# Side-chain substitutions in a minibinder against a MaoC family dehydratase

The site on this MaoC family dehydratase poses a mixed chemical problem: nonpolar side chains lie among acidic and basic ones across a set of strands and loops. A binder has to cover that surface while accommodating polar groups that would otherwise face water. The starting design is a 92-residue helical minibinder that meets the site with helices 1 and 2.

Target sequence: MSGRYIEDYTVGEVIVAPSISFDEDYIIGFAQEYDPQGIHIDRDYAENGPFSGLIASGFQTVAASFASFLRMGYFVETSLAGPGMDEIRWVKPVRPGDSLTPHITVAEARVSKSKPDRGILHLAWDVRNQDGETVLTMSSMTMIKARNG

Starting design: SMIEMMELVVEMMEGKVAEFRAQLDSGEPITDPKVISYIRLWKQMAERRLASLREEVKTASPEERPYIEREIELTEELLEIVNALLERAANQ

Predicted structure:
């Protein structure tokens, strides 16, 4: 089943992606491969560091949040270009036992006048922990197929 | 292409500025908390984006620079409009 075309998004809509559990093995495993700093992989080092304990890599929070959204199927066969994530801010540390839930607002969805077979989807990400606190914000712009283009 | 994406982003911003300006020019009161939250969201995003664009333009290639400069202009205009909308919401 294909995902949404640009016309299928409603501006102001909030998409809540499935929560992601950040257990200790997940945190260490990701960081050993992609961000092998003591604060992410070494409990004793992290405990004596600036965060007073092990924390997840910021890159892991971005990757996990994006993957959770993608698994909902919105971009299946309709995403044309993978832009980037912009204005990434790691607002609070993410610790073993935390659960993150992406809240994604459709800030804009606009069919191009000059290229009517596509449009721009602007998503504002507010990723919250189990206590409802924002831990990550970011913005993304994706070129998406138009249904009638 | 990167230029195609920049062009589409500028086009999107042109549309968004026009929509917020029409809202401002309408004179209509803004009472719905969801509408106010959406305008605040755009203010926050625009402030962050403007800061990023101002850094990017310093090292922009000749073919990228016009698009970045145009997006800066539109983002600055959008901020003026959304600030005025939020002032209206606060003063009613």
């Amino acid at each position: 089943m294909s995902g949404r075309y640009i016309e299928d998004y409603t501006v102001g809509e909030v998409i809540v992606a499935p929560s992601i559990s950040f257990d200790e093995d997940y945190i260490i495993g990701f960081a050993q491969e992609y961000d092998p700093q003591g604060i992410h992989i070494d409990r004793d080092y992290a405990e004596n560091g600036p965060f007073s304990g092990l924390i997840a890599s910021g890159f892991q929070t971005v990757a996990a949040s994006f993957a959770s959204f993608l698994r909902m199927g919105y971009f299946v066969e309709t995403s044309l270009a993978g832009p980037g994530m912009d204005e990434i801010r790691w607002v609070k540390p993410v610790r073993p036992g935390d659960s993150l839930t992406p809240h994604i607002t459709v800030a804009e969805a606009r069919v191009s006048k000059s290229k009517p077979d596509r449009g721009i989807l602007h998503l504002a990400w507010d990723v919250r922990n189990q206590d409802g606190e924002t831990v990550l914000t970011m913005s993304s712009m994706t070129m998406i197929k138009a249904r009638n283009g | 292409s990167m230029i195609e994406m920049m062009e589409l982003v500028v086009e999107m911003m042109e549309g968004k500025v026009a929509e917020f300006r029409a809202q401002l020019d309408s004179g209509e009161p803004i009472t719905d908390p969801k509408v106010i939250s959406y305008i605040r969201l755009w203010k926050q995003m625009a402030e962050r984006r403007l800061a990023s664009l101002r850094e990017e333009v310093k090292t922009a290639s000749p073919e990228e620079r016009p698009y970045i400069e145009r997006e800066i202009e539109l983002t600055e205009e959008l901020l003026e409009i959304v600030n005025a909308l939020l002032e209206r919401a606060a003063n009613q």

All structures and effects on binding described here come from calculation, not experiment. Each mutant carries substitutions in the binder and is compared with the parent, the best design up to that point.

## Helix 2 and the nonpolar patch under helix 1

W42Y, in helix 2, has a positive predicted effect and is carried forward. Tryptophan lies against target A107 and hydrogen-bonds to its backbone, whereas tyrosine keeps only the packing. Elsewhere, binder M5, M12 and M45 gain contacts with target M141, I120 and A124, respectively, while binder Y38 loses target G12 and binder R49 loses its salt bridge to target E87. Closer nonpolar packing may outweigh these losses.

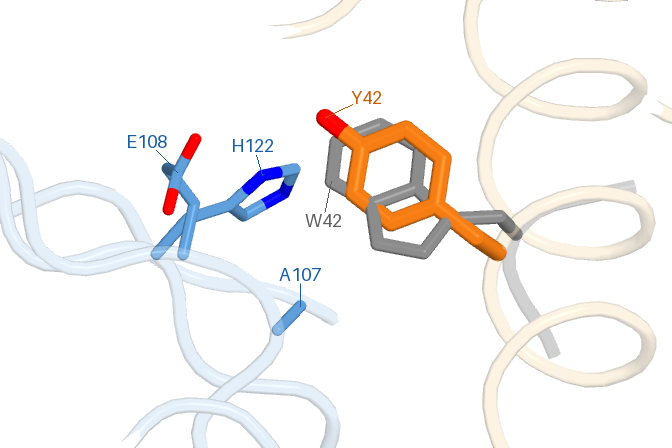
W42Y beside target A107, E108 and H122, with the old side chain gray, the new one orange and target residues blue. Each close-up shows one of several predicted models, with close polar atoms joined by dashes; the description keeps to bonds found in a majority of the models.

The combination of M5F, Y38F and R48Q is favored by the calculation and becomes the parent. In helix 1, F5 covers the same nonpolar patch as methionine: target P83, I120, M141 and M143. In helix 2, F38 gives up a hydrogen bond to the target A107 backbone but adds contacts with target G12 and T105, and Q48 still rests against target E87. Binder K16 now hydrogen-bonds to the A107 backbone. No single substitution can be credited.

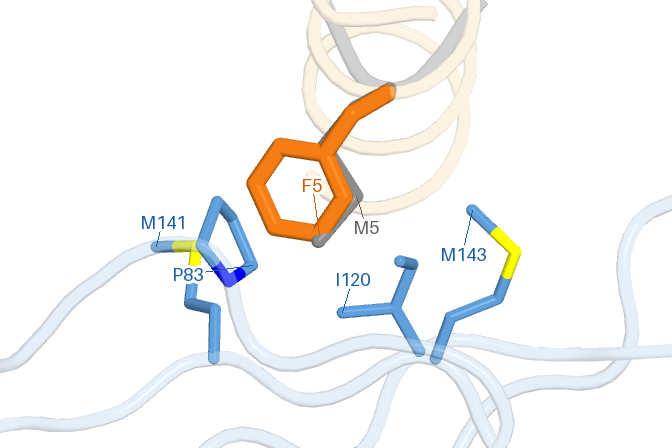
M5F among target P83, I120, M141 and M143.

## Polar and nonpolar contacts along helix 1

K16R leaves predicted binding essentially unchanged, so the parent keeps lysine. Both side chains form a salt bridge with target E108. Arginine lacks the backbone hydrogen bond to target A107 and approaches the like charge of target R110, but the preserved ion pair may be what matters most.

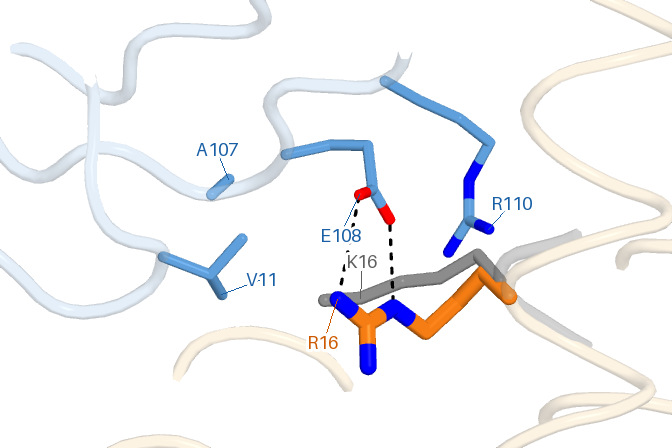
K16R near target V11, A107, E108 and R110.

With E11K, predicted binding is far weaker. The parent's glutamate hydrogen-bonds to a target loop, through S112, S114 and the backbone of K113 and S114. The mutant cannot be placed reliably, so its contacts are unknown. Lysine's side chain cannot accept hydrogen bonds, and its charge probably suits this lysine-bearing loop poorly.

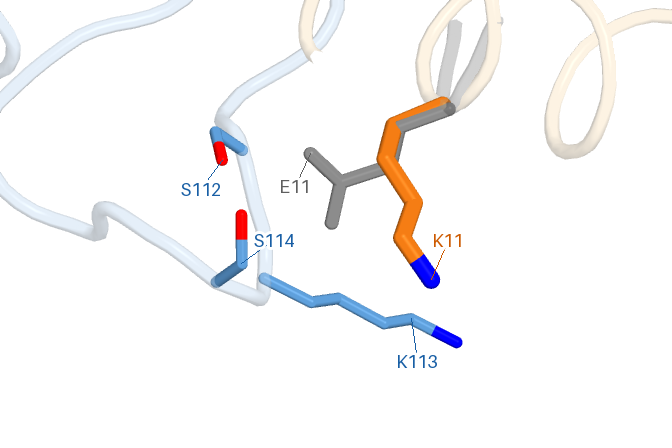
E11K, overlaid on the parent's pose, beside target S112, K113 and S114.

F5Y is disfavored by the calculation. Tyrosine still touches target P83 and M141 but loses I120 and M143. The added hydroxyl is plausibly hard to accommodate on so nonpolar a patch.

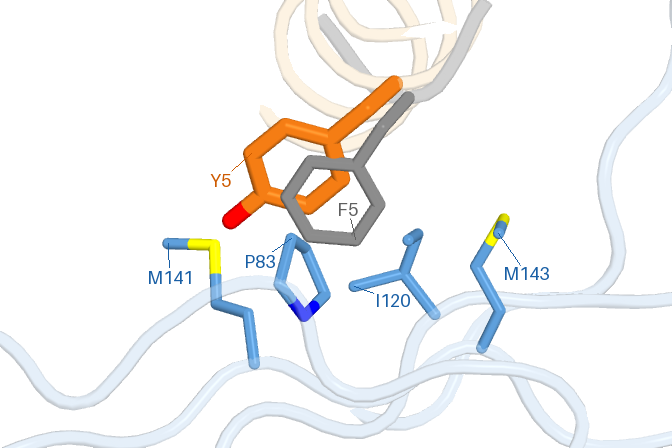
F5Y with target P83, I120, M141 and M143.

## Around the target strand bearing A107 and E108

Together, G15D, Y42W and R49Y have a strongly negative predicted effect. In helix 1, D15 replaces glycine's backbone hydrogen bond to target R110 with salt bridges to target R110 and K113. Binder W42 hydrogen-bonds to the target A107 backbone and reaches target H122. In helix 2, Y49 exchanges salt bridges with target D86 and E87 for contact with target M141. Binder K16 also loses its backbone bond to the target, and binder M45 leaves target A124. The lost ion pairs may be costly, but this mutant does not separate the three substitutions.

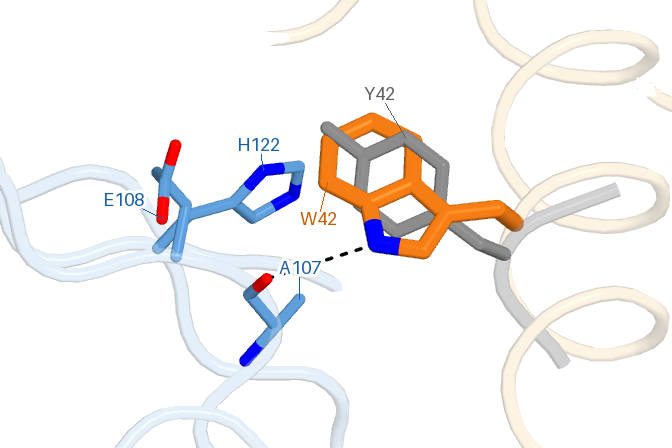
Y42W in the triple mutant, with target A107, E108 and H122.

K16M weakens predicted binding. Methionine still lies against target E108 but makes neither the salt bridge to it nor the hydrogen bond to target A107, although binder Y42 gains contact with target H122. Because arginine also lacks that hydrogen bond and is tolerated, the missing positive charge is the likelier cause.

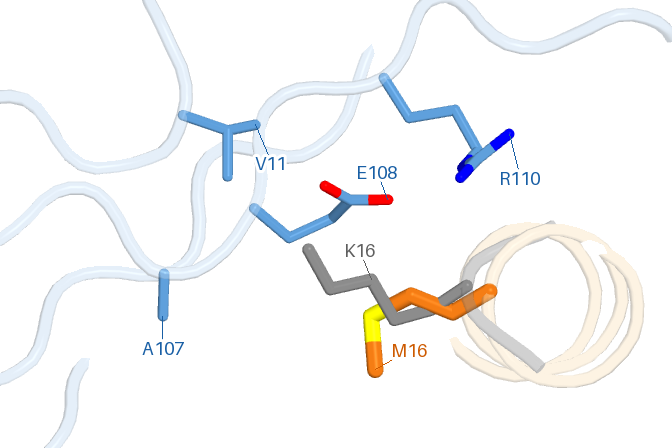
K16M near target V11, A107, E108 and R110.

## The surface around target I120

The calculation strongly disfavors the mutant combining F5I, M12F and E71F. In the parent, F5 covers the nonpolar patch, M12 in helix 1 lies across target E108, R110, I120 and M141, and E71 in helix 3 only grazes target M141. No dependable model of the mutant complex emerges. Reshaping two interface side chains may spoil the fit, but the cause is unresolved.

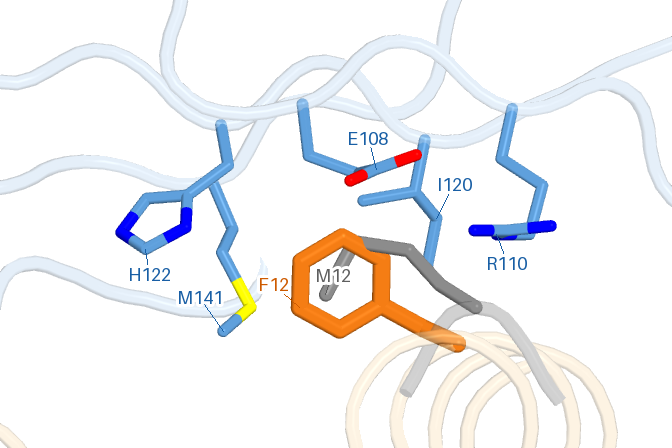
M12F with target E108, R110, I120, H122 and M141.

For L8A, in helix 1, the predicted effect is negative. Leucine spans target K115, R118, I120 and M143, while alanine reaches only I120. A methyl group is probably too small to fill this space.

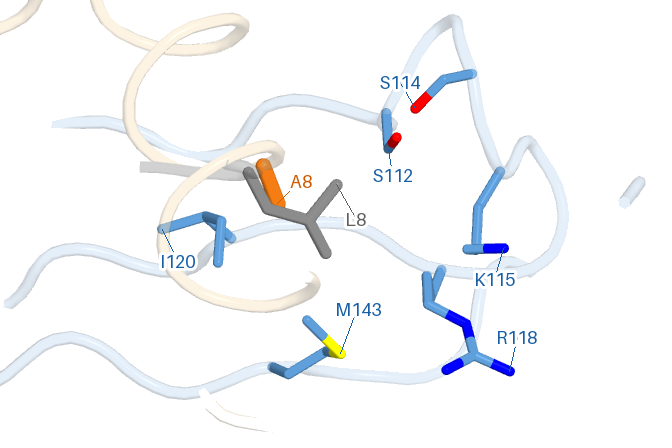
L8A with surrounding target residues, including K115, R118, I120 and M143.

## Helices 2 and 3

Y42W alone gives stronger predicted binding and enters the parent. Tryptophan keeps the packing against target A107, adds H122, and donates a hydrogen bond to the A107 backbone. This reverses the first substitution, suggesting that the preference here depends on the rest of the binder, which now carries F5, F38 and Q48. It also points to G15D, R49Y or their combined context as the liability in the earlier triple mutant.

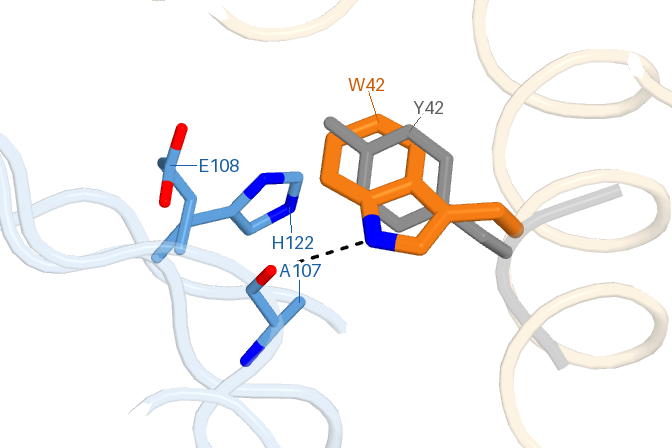
Y42W as a single substitution, with target A107, E108 and H122.

E80V, in helix 3, is about neutral in the calculation and is not retained. Neither side chain makes a persistent contact with the target, which probably explains the indifference.

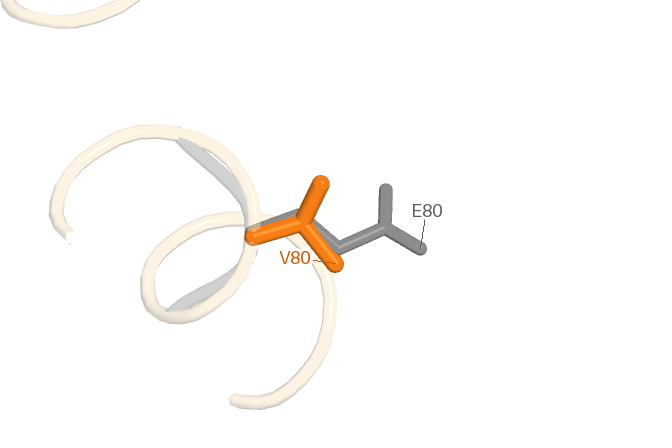
E80V, with no target residue close enough to be drawn.

## Charged residues across the interface

Predicted binding is much weaker when E4A, E11K and R49E are combined. In the parent, E4 in helix 1 pairs with target R118, E11 engages the target's S112–S114 loop, and R49 pairs with target D86 and E87. The mutant's position on the target is uncertain. E11K is strongly disfavored alone in an earlier parent and could suffice, so little follows about the other two substitutions.

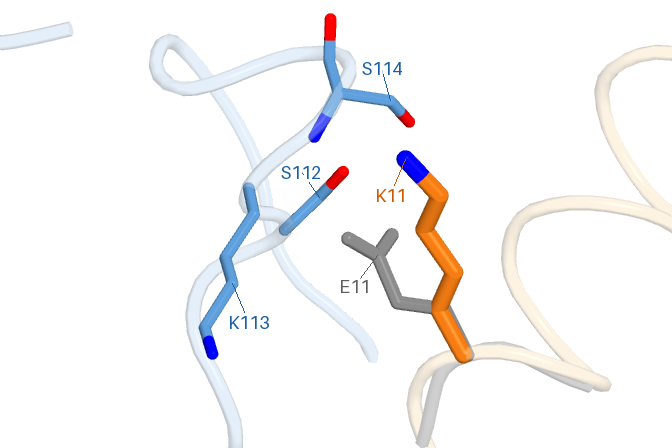
E11K from the triple mutant, overlaid on the parent's pose, with target S112, K113 and S114.

The mutant carrying K16R, E19D, A51P and L85A is favored by the calculation, and all four substitutions are kept. Binder R16 retains the salt bridge to target E108, loses the backbone bond to target A107 and sits near target R110. In helix 1, D19 pairs with target R110 and lies near target E108, as glutamate does. Positions 51 (helix 2) and 85 (helix 3) have no lasting target contact before or after, while binder R49 gains packing against target E87. These contacts do not clearly explain the gain, particularly as proline usually destabilizes helices.

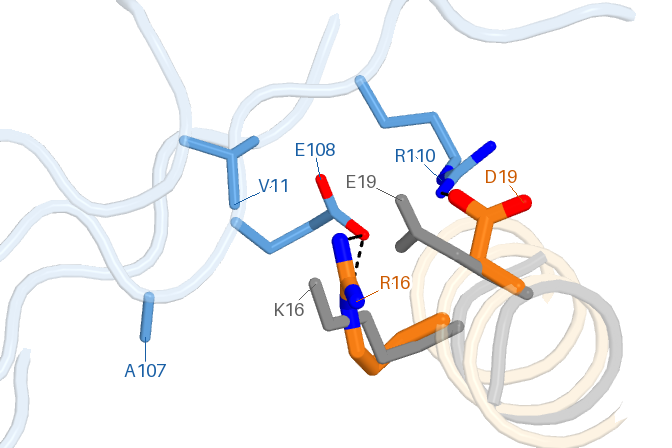
K16R and E19D near target V11, A107, E108 and R110.

R16E has a large negative predicted effect. Glutamate forms a salt bridge with target R110 but faces the like charge of target E108, and binder M12 gains contact with target M141. Taken with the lysine, arginine and methionine results, this suggests that binder position 16 needs to complement target E108 more than R110.

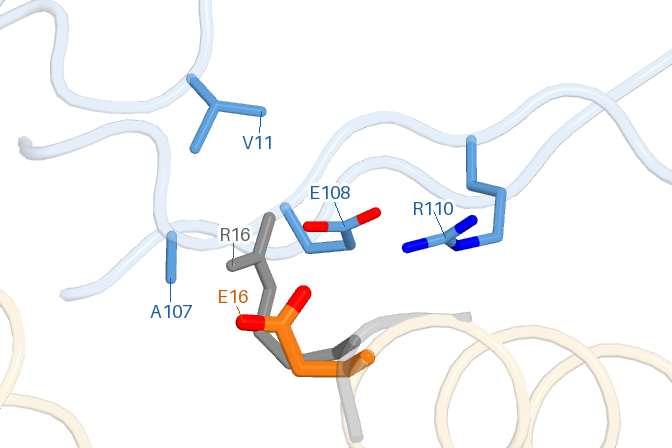
R16E near target V11, A107, E108 and R110.

Combining L8H, D19S, L41W and R49E makes predicted binding far weaker. The parent's L8 sits on target K115, R118, I120 and M143, and its L41, in helix 2, on target T105 and A124. Its D19 and R49 both form salt bridges. The calculation finds no trustworthy pose for the mutant. A polar ring at 8, a lost charge at 19, extra bulk at 41 or an acid facing target D86 and E87 could each contribute.

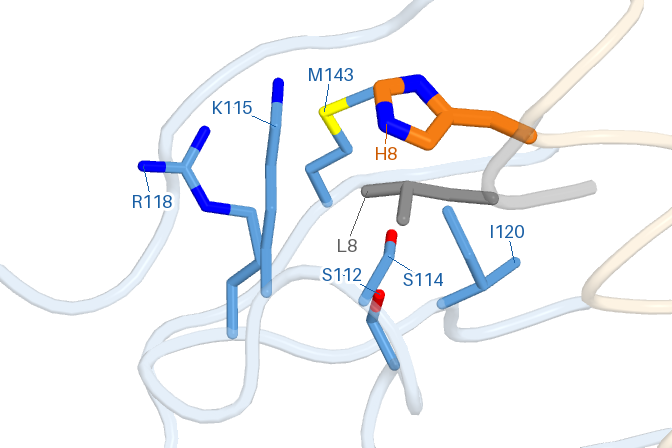
L8H with nearby target residues, including K115, R118, I120 and M143.

## The whole interface

The best design carries M5F, K16R, E19D, Y38F, R48Q, A51P and L85A. Its complex is modelled with confidence, and its predicted binding is far stronger than that of the starting design.

Final design: SMIEFMELVVEMMEGRVADFRAQLDSGEPITDPKVISFIRLWKQMAEQRLPSLREEVKTASPEERPYIEREIELTEELLEIVNAALERAANQ

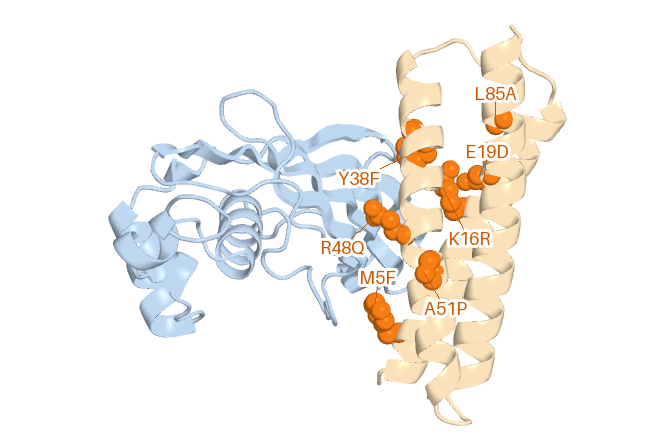
The final complex, with the target pale blue, the binder pale orange and side chains that differ from the start as orange spheres.

The predictions favor sizeable nonpolar side chains on helix 1 over target P83, I120, M141 and M143: phenylalanine at binder position 5 and leucine at 8, alongside V9 and M12. They also favor glutamate at 11 for the target's S112–S114 loop and a positive charge at 16 opposite target E108. On helix 2, aromatic residues at 38 and 42 cover target A107, with tryptophan preferred at 42 in the later background. An acid at 19 facing target R110, leucine at 41 and arginine at 49 facing target D86 and E87 fit the models, although no single substitution tests them.

The calculation argues against a hydroxyl on the ring at binder position 5, a small residue at 8, lysine at 11, and an uncharged or especially an acidic residue at 16. A new salt bridge alone is no assurance of stronger predicted binding.